Designing an antibody Fv against a ClpX-type ZB domain-containing protein

A single tryptophan, set in a loop, stands out among the small nonpolar and acidic residues of the site considered here. It belongs to a ClpX-type ZB domain-containing protein from Planctomycetota, of which the sequence below may be just one domain. Every structure and outcome described here is computed, and none is measured.

The target sequence is: MMHRSGIDDNNVQPEDILCDFCGNTAWANDVPCVEGHQGSIICGNCLSVAYCELVLAKEGEPTEEKCRMCLENREEPVWNGAIEPIASICRRCTKQSSAVLNKSKQWDWSKPTA

The starting Fv sequence is: VH: QVQLQESGPGLVAPSQSLSITCTVSGFSLKSYGDNWVRQPPGKGLEWLGMIDYDGDTSYNSALKSRLSISKDNSKSQVFLKMNSLHTDDTARYYCAREYPKRLAYWGQGTTVTVSS VL: DIVLTQSPASLSASVGETVTITCRASGNTFLLVAWYQQKQGKSPQLLVYYALFLGDGVPSRFSGSGSGTQYSLKINSLQPDDFGSYYCQHRSKSLLTFGGGTKLEIK

The predicted pose of the binder on its target:
Amino acid sequence: MMHRSGIDDNNVQPEDILCDFCGNTAWANDVPCVEGHQGSIICGNCLSVAYCELVLAKEGEPTEEKCRMCLENREEPVWNGAIEPIASICRRCTKQSSAVLNKSKQWDWSKPTA
Amino acid sequence: QVQLQESGPGLVAPSQSLSITCTVSGFSLKSYGDNWVRQPPGKGLEWLGMIDYDGDTSYNSALKSRLSISKDNSKSQVFLKMNSLHTDDTARYYCAREYPKRLAYWGQGTTVTVSS
Amino acid sequence: DIVLTQSPASLSASVGETVTITCRASGNTFLLVAWYQQKQGKSPQLLVYYALFLGDGVPSRFSGSGSGTQYSLKINSLQPDDFGSYYCQHRSKSLLTFGGGTKLEIK
């Protein structure tokens, strides 16, 4: 789980919790997001990009890192996030997280289409 | 921390070949590519081609028959060769390194003039 | 190959104004669009990547938006240092294409 730089780790507020893939504020601003294993978070914008690249375009990057959301290595292309440290998301978690957000009534987020 | 520096011939005659070297320092991650981009005086940016970490190349389709990109990882150098030069090839030539899906690091460029 | 058409080709604006530059693609680019600023005599500098994310050190008054074939760069509260040329760019696995550019001049 990522926090804003310069906060007190013993007094983390919801607005200090960040997307693991882009570093933007996730939870507190009512931003579409999905939680994975060990408190990992992908926001709706990152998920849209990952879905476009991995699912629609059927591309992606090779990696030796585990998927941040499921903690598994599937030896398949991943989408890499925008900031250091680089977080990777696999195609399966991209599809599953997109299905979760697409069905959510909390946010007006839609799965990208071709 | 990533730095790129182009080195080229300055002036080249038409019909000859152009060779430019890009020296790269800093980190290099898998799957990231080194790209060549040119800009004729007063005009926009034109992508020429790239070479990825594995050595696979891709080229601008309009220029592919005249271009060759290669590298020497031991010297941290990337090379551009362009054959059969025209005066229209006069431009500032840049190398740029990708850092996930964007040209995040640019050299200062080197001017090449193609003239008799 | 994807063709990118920027509009306007040139734009005059005053300090403090808000401007929007557009980039239209000949086909779906799947958010693989970046924006660059080039000041006179300088190398291009990254502003936006994946259509939506700011590059390192880029002020928050810059923003990118869009999807499919239509993308925009918005600059709020123009500063004197923002005048120059702006380029959109698409990146597929094997090909990279720039738009024709937009020159932003002080009014």

HC and LC mark the binder's heavy and light chains, each numbered sequentially from its first residue. Each trial is built on the reference, the best design so far, and compared with it. The first reference is the starting Fv, which cannot be placed on the target with confidence.

Trial 1 makes the mutation LC K93L, in CDR-L3, and ranks level with the reference. Leucine replaces a flexible positive side chain with a nonpolar one but finds no consistent partner on the target. The lysine stays.

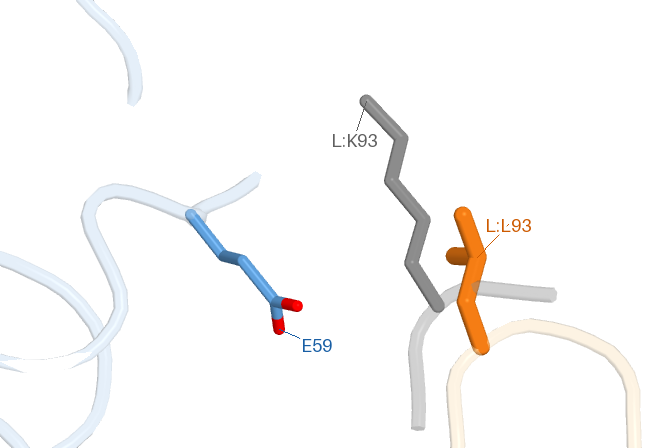
LC K93L is shown near target E59, with the old side chain gray, the new one orange and target residues blue. Here and below, any dashes link polar atoms that lie close in one sampled model; the text goes by what most predictions agree on, which may be fewer bonds.

Trial 2 tests HC K30Q, in CDR-H1, and the ranking hardly moves. Glutamine keeps the position polar while removing its charge. The binding mode is uncertain with either residue, so there are no contacts to compare, and the mutation is dropped.

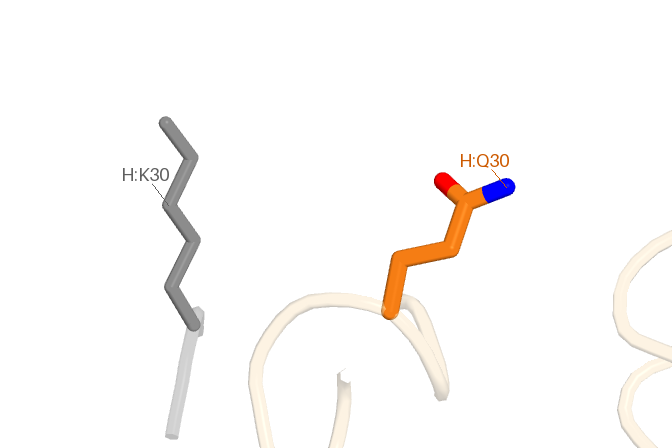
HC K30Q is shown with the old binder laid onto the new pose and no target residue close enough to draw.

Trial 3 introduces LC L31E, in CDR-L1, and underperforms in silico. Neither version docks reliably, so contacts cannot explain the loss. One possibility is that a carboxylate, which is costly to bury, suits this position less well than a hydrocarbon side chain. Leucine is retained.

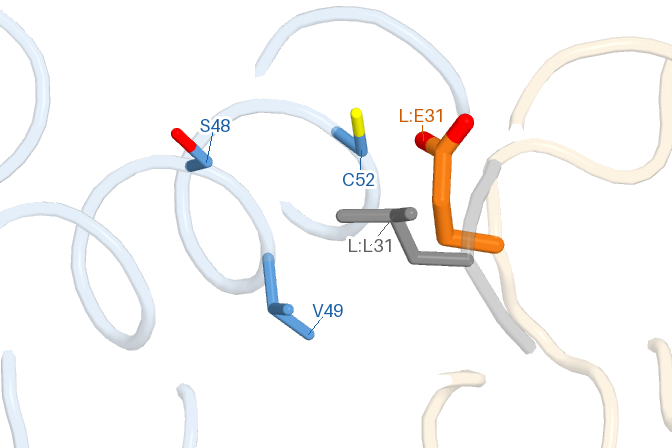
LC L31E is shown with target S48, V49 and C52.

Trial 4, HC Y99I in CDR-H3, performs much like the reference in silico. The isoleucine, which lacks tyrosine's ring and hydroxyl, makes no lasting contact with the target. The starting design remains the reference.

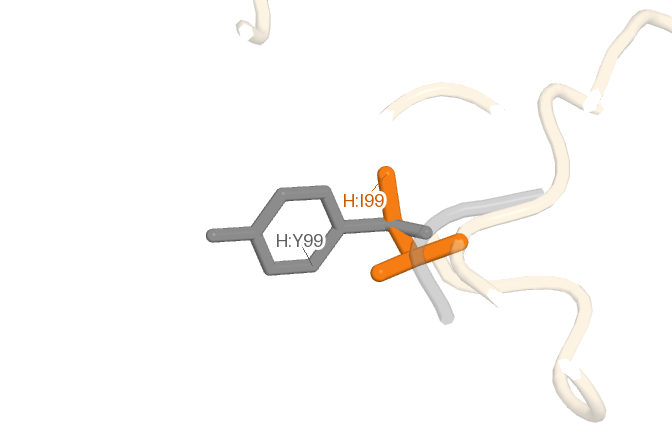
HC Y99I is shown with the old binder superposed on the new pose and no target residue within drawing range.

Trial 5 changes the next residue with HC P100R and ranks far higher. Where the proline design had no dependable placement, the arginine hydrogen-bonds to the backbone of target G81 and rests against target I86. Proline restricts a loop and has no hydrogen to donate, whereas arginine has a long reach and several donors suited to exposed backbone carbonyls. Anchoring CDR-H3 to this target loop plausibly settles the whole Fv, although greater loop freedom may also help. This design becomes the reference.

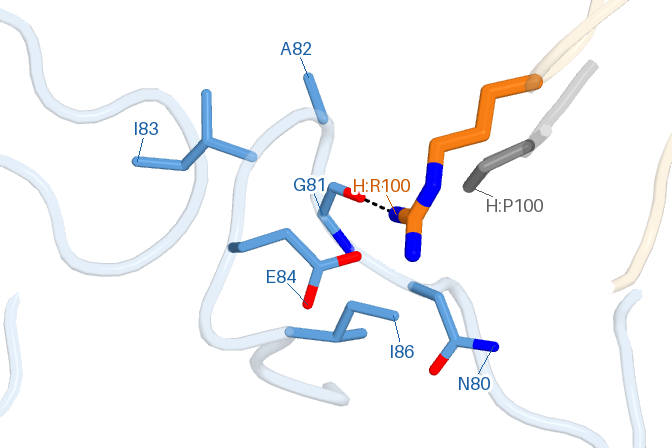
HC P100R is shown with the target loop that includes N80, G81, A82 and I86.

Trial 6 brings in LC F30K, in CDR-L1, and is predicted to destabilize the complex severely. The phenylalanine lies against target L56 and A57, while the lysine lies against target C52 and L56. Elsewhere, hydrogen bonds form from HC Y32 to target E61 and from LC Y50 to target E53, and HC K101 makes a salt bridge with target E59. The hydrogen bond from HC Y99 to target E84 disappears. The likely problem is a charge placed on a nonpolar helix face, a cost the new polar contacts do not seem to repay. The mutation is discarded.

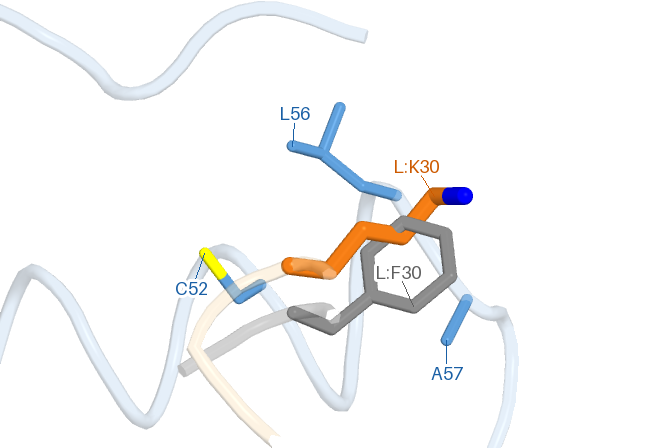
LC F30K is shown with target C52, L56 and A57.

Trial 7 combines HC D34V, in CDR-H1, with LC F30Y, and ranks lower. HC position 34 has no regular target contact as either aspartate or valine. At LC position 30, tyrosine contacts target C52 and L56 in place of L56 and A57, and the salt bridge between HC K101 and target E59 appears again. A hydroxyl may be unwelcome on this nonpolar patch, but the trial cannot separate the two mutations. Neither is kept.

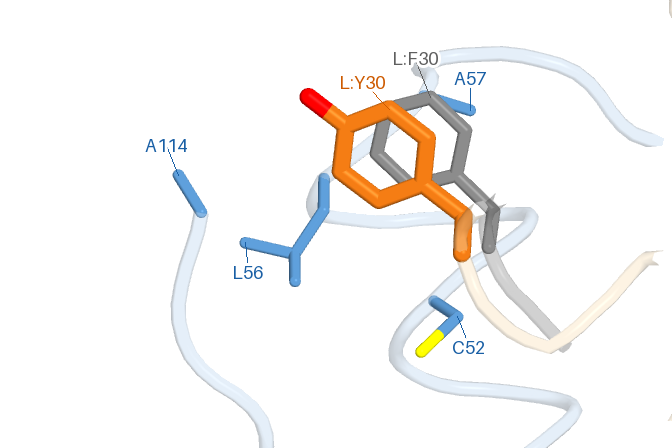
LC F30Y is shown with target C52, L56, A57 and A114.

Trial 8 makes LC Y49E, in the framework just before CDR-L2, and underperforms by a wide margin in silico. The tyrosine sits against target A82, and with glutamate the Fv no longer has a well-defined placement at all. Removing a broad ring and bringing negative charge toward an acidic target could both contribute. The tyrosine stays, a reminder that framework residues can be part of an interface.

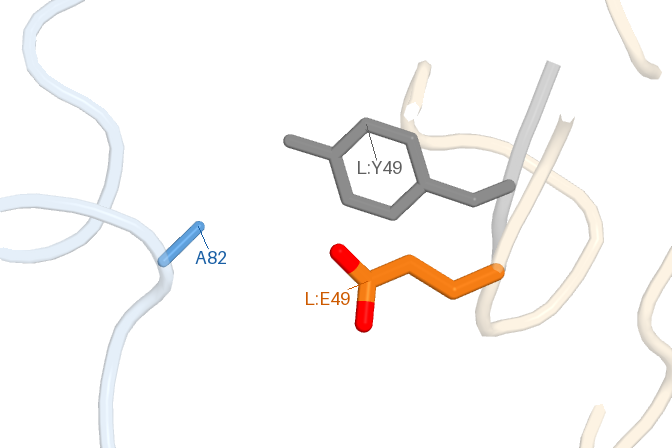
LC Y49E is shown with target A82.

Trial 9 tests LC F30L and outperforms the reference in silico. Leucine keeps phenylalanine's contacts with target L56 and A57 and also reaches target C52. Around it, HC K101 pairs with target E59, LC Y49 hydrogen-bonds to the backbone of target A82, and LC Y50 hydrogen-bonds to target E53. The contacts of HC Y99 with target E84 and of LC F53 with target N45 are lost.

The lysine and tyrosine designs also reach target C52 and gain the salt bridge to target E59, so those features alone cannot explain the improvement. More likely, a compact and wholly nonpolar side chain fits this helix face best. The leucine design is the new reference.

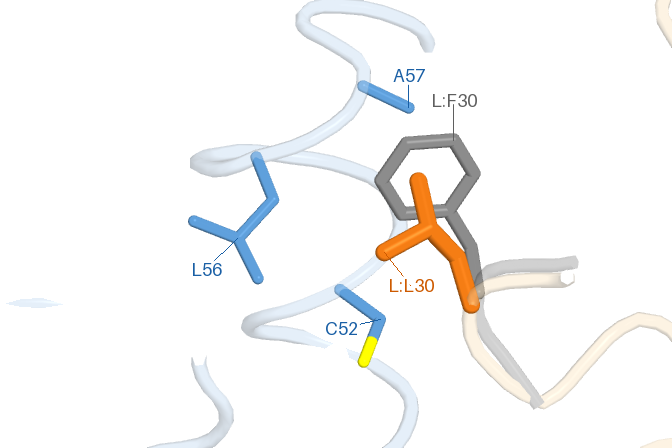
LC F30L is shown with target C52, L56 and A57.

Trial 10 pairs LC L32R, in CDR-L1, with LC L52F, in CDR-L2, and is predicted to stabilize the complex. The leucine at LC position 32 has no persistent target contact, but arginine forms salt bridges with target E53 and E59. At LC position 52, phenylalanine keeps the contact with target N45 and extends to target V49. LC Y50 also comes to rest on target E53. Both changes make chemical sense, with positive charge meeting glutamates and a larger nonpolar surface covering a valine, though their shares of the gain are unknown. Both are carried forward into the new reference.

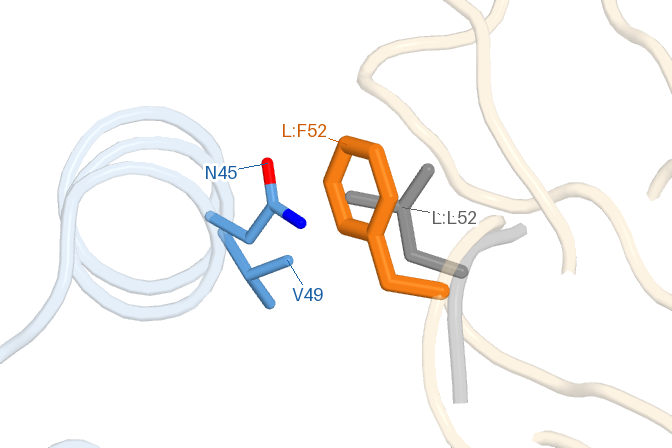
LC L52F is shown with target N45 and V49.

Trial 11 applies LC L30F and LC F52Y together, and the design ranks lower. The restored phenylalanine contacts target C52 and L56, as leucine does, and also touches target A114, while LC N28 loses its own packing against that alanine. The tyrosine meets target N45 and V49 just as phenylalanine does. Crowding by the ring at LC position 30 would agree with trial 9, but the added hydroxyl at LC position 52 may also carry a cost. The reference is unchanged.

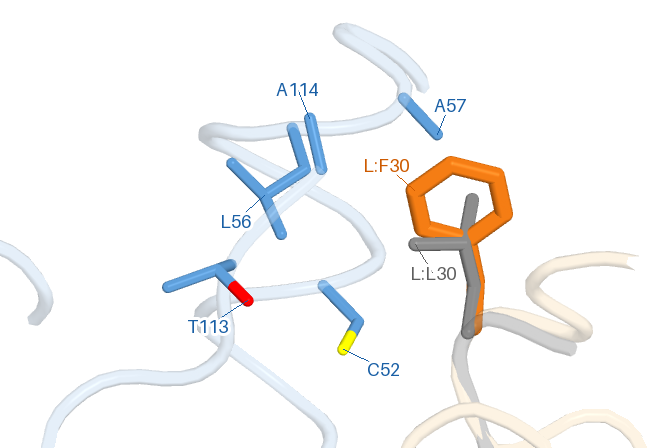
LC L30F is shown with target C52, L56, A57, T113 and A114.

Trial 12, LC K93R, is predicted to leave stability about the same. Lysine only grazes target E59, whereas arginine lies against it and forms a salt bridge. That glutamate already has partners in HC K101 and LC R32, which may be why another adds so little. The mutation is not adopted.

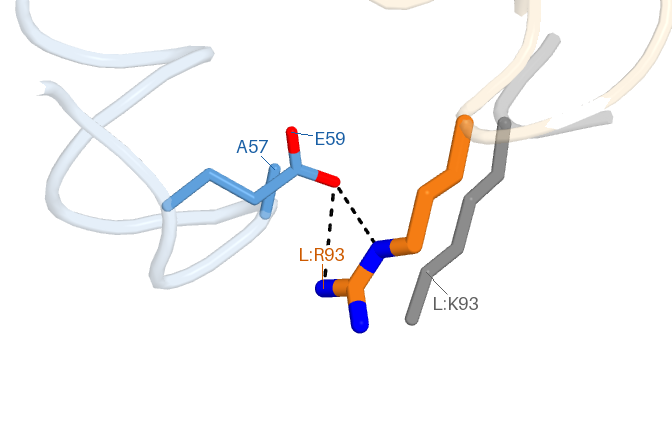
LC K93R is shown with target A57 and E59.

Trial 13 takes HC D34V on its own and ranks alongside the reference. Neither side chain engages the target consistently. This points to LC F30Y as the likelier cause of the loss in trial 7, with the caution that the reference has changed since then. Aspartate is kept.

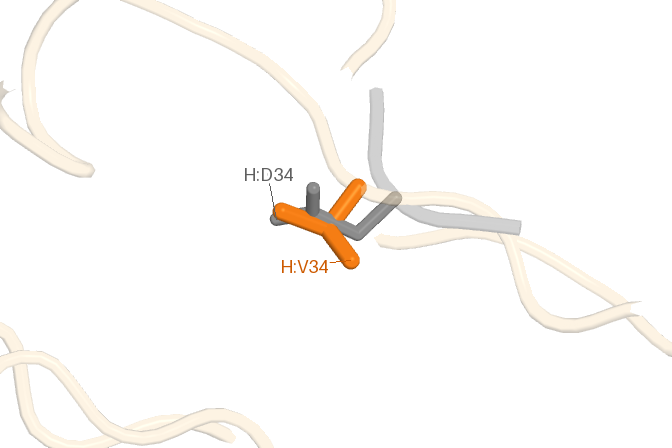
HC D34V is shown with no target residue close enough to draw.

Trial 14 makes LC S92T, in CDR-L3, with no clear change in rank. Threonine adds a methyl group to a position that has no stable target contact before or after, so there is little for it to gain. Serine stays.

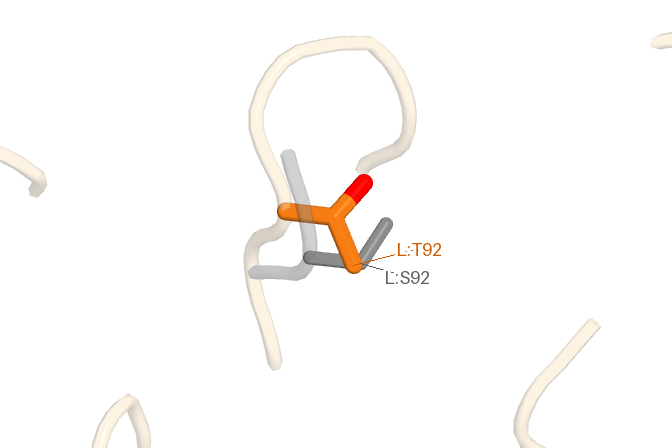
LC S92T is shown with no target residue within drawing range.

Trial 15 introduces HC Y53K, in CDR-H2, and matches the reference in silico. Neither the ring nor the amine holds a contact with the target. Positive charge without a nearby partner appears to offer little, even against an acidic protein, and the mutation is set aside.

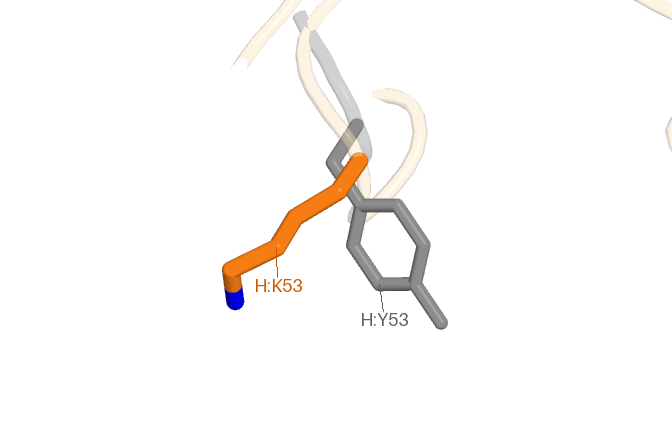
HC Y53K is shown with no target residue near enough to include.

Trial 16 combines HC S58G, in CDR-H2, with LC K93R, and ranks about the same. HC position 58 makes no regular target contact in either form. This time the arginine also fails to hold one, where lysine brushes target E59, suggesting that the salt bridge of trial 12 is easily lost. Neither mutation is retained.

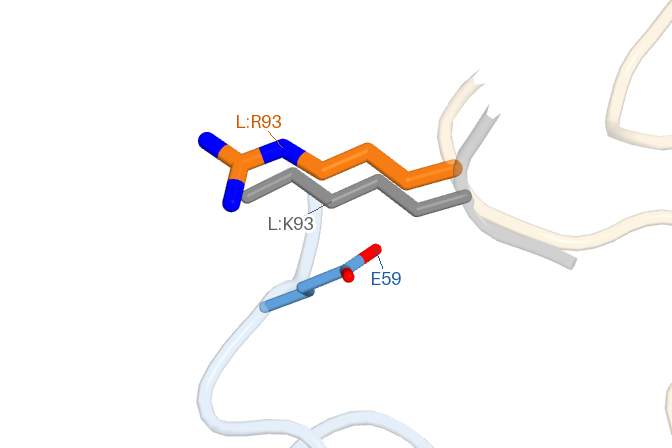
LC K93R is shown with target E59.

Trial 17 joins LC R91A with LC K93R, both in CDR-L3, and is predicted neither to stabilize nor to destabilize the complex appreciably. LC position 91 has no sustained target contact as arginine or alanine. LC R93 again lies against target E59 and forms a salt bridge, and HC R100 picks up packing against target I86. Added contacts once more bring no predicted benefit, and the reference stands.

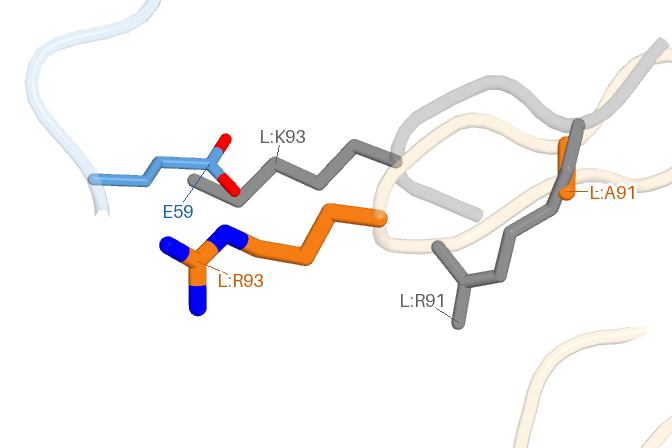
LC K93R and LC R91A are shown with target E59.

Trial 18 makes LC Y50R and LC F53W, both in CDR-L2, and underperforms in silico. LC Y50 covers target V49 and E53, but arginine keeps only the valine contact and forms no salt bridge with the glutamate. LC F53 nestles among target C22, C46, V49, W79 and A82. Tryptophan keeps these contacts except the one with target A82, and LC Y49 loses its hydrogen bond to that residue's backbone. The larger ring may displace this edge of the interface, or the loss of tyrosine's flat surface may matter more. Both mutations are dropped.

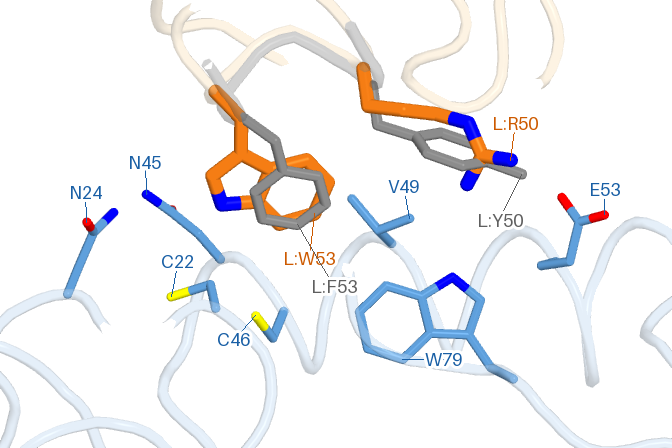
LC F53W and LC Y50R are shown with target residues including C22, C46, V49, E53 and W79.

The best design overall is the one from trial 10, carrying HC P100R, LC F30L, LC L32R and LC L52F. It ranks far higher than the start, and its interface is predicted with confidence.

Its sequence is: VH: QVQLQESGPGLVAPSQSLSITCTVSGFSLKSYGDNWVRQPPGKGLEWLGMIDYDGDTSYNSALKSRLSISKDNSKSQVFLKMNSLHTDDTARYYCAREYRKRLAYWGQGTTVTVSS VL: DIVLTQSPASLSASVGETVTITCRASGNTLLRVAWYQQKQGKSPQLLVYYAFFLGDGVPSRFSGSGSGTQYSLKINSLQPDDFGSYYCQHRSKSLLTFGGGTKLEIK

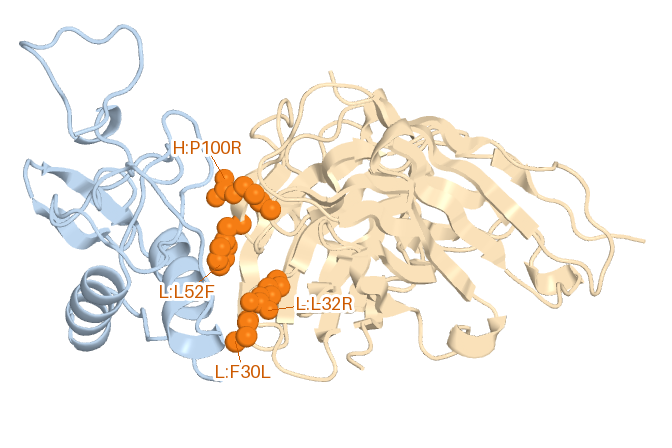
The final complex is shown with the target pale blue, the binder pale orange and the side chains that differ from the start as orange spheres.

For this target, the predictions favor nonpolar and aromatic light-chain residues along the helix face. LC L30 covers target C52 and L56, LC L31 covers target S48, V49 and C52, LC Y50 covers target V49 and E53, and LC F52 covers target N45 and V49. LC F53 fills the hollow around target W79. At the margins, LC Y49 hydrogen-bonds to the backbone of target A82, and LC N28 to that of target T113 and A114.

They also favor long positive side chains where these can reach the target's glutamates. HC R100, the source of the largest predicted gain, ends up paired with target E61 while hydrogen-bonding to the backbone of target N80 and G81. HC K101 pairs with target E59, and LC R32 with target E53 and E59.

The models argue against glutamate at LC positions 31 and 49, against lysine or an aromatic ring in place of leucine at LC position 30, and against combining arginine at LC position 50 with tryptophan at LC position 53. The changes tried in CDR-H2 and CDR-L3 make little predicted difference, so the design effort is best spent on CDR-H3, CDR-L1 and CDR-L2, keeping nonpolar side chains on the helix face and positive charge beside the glutamates.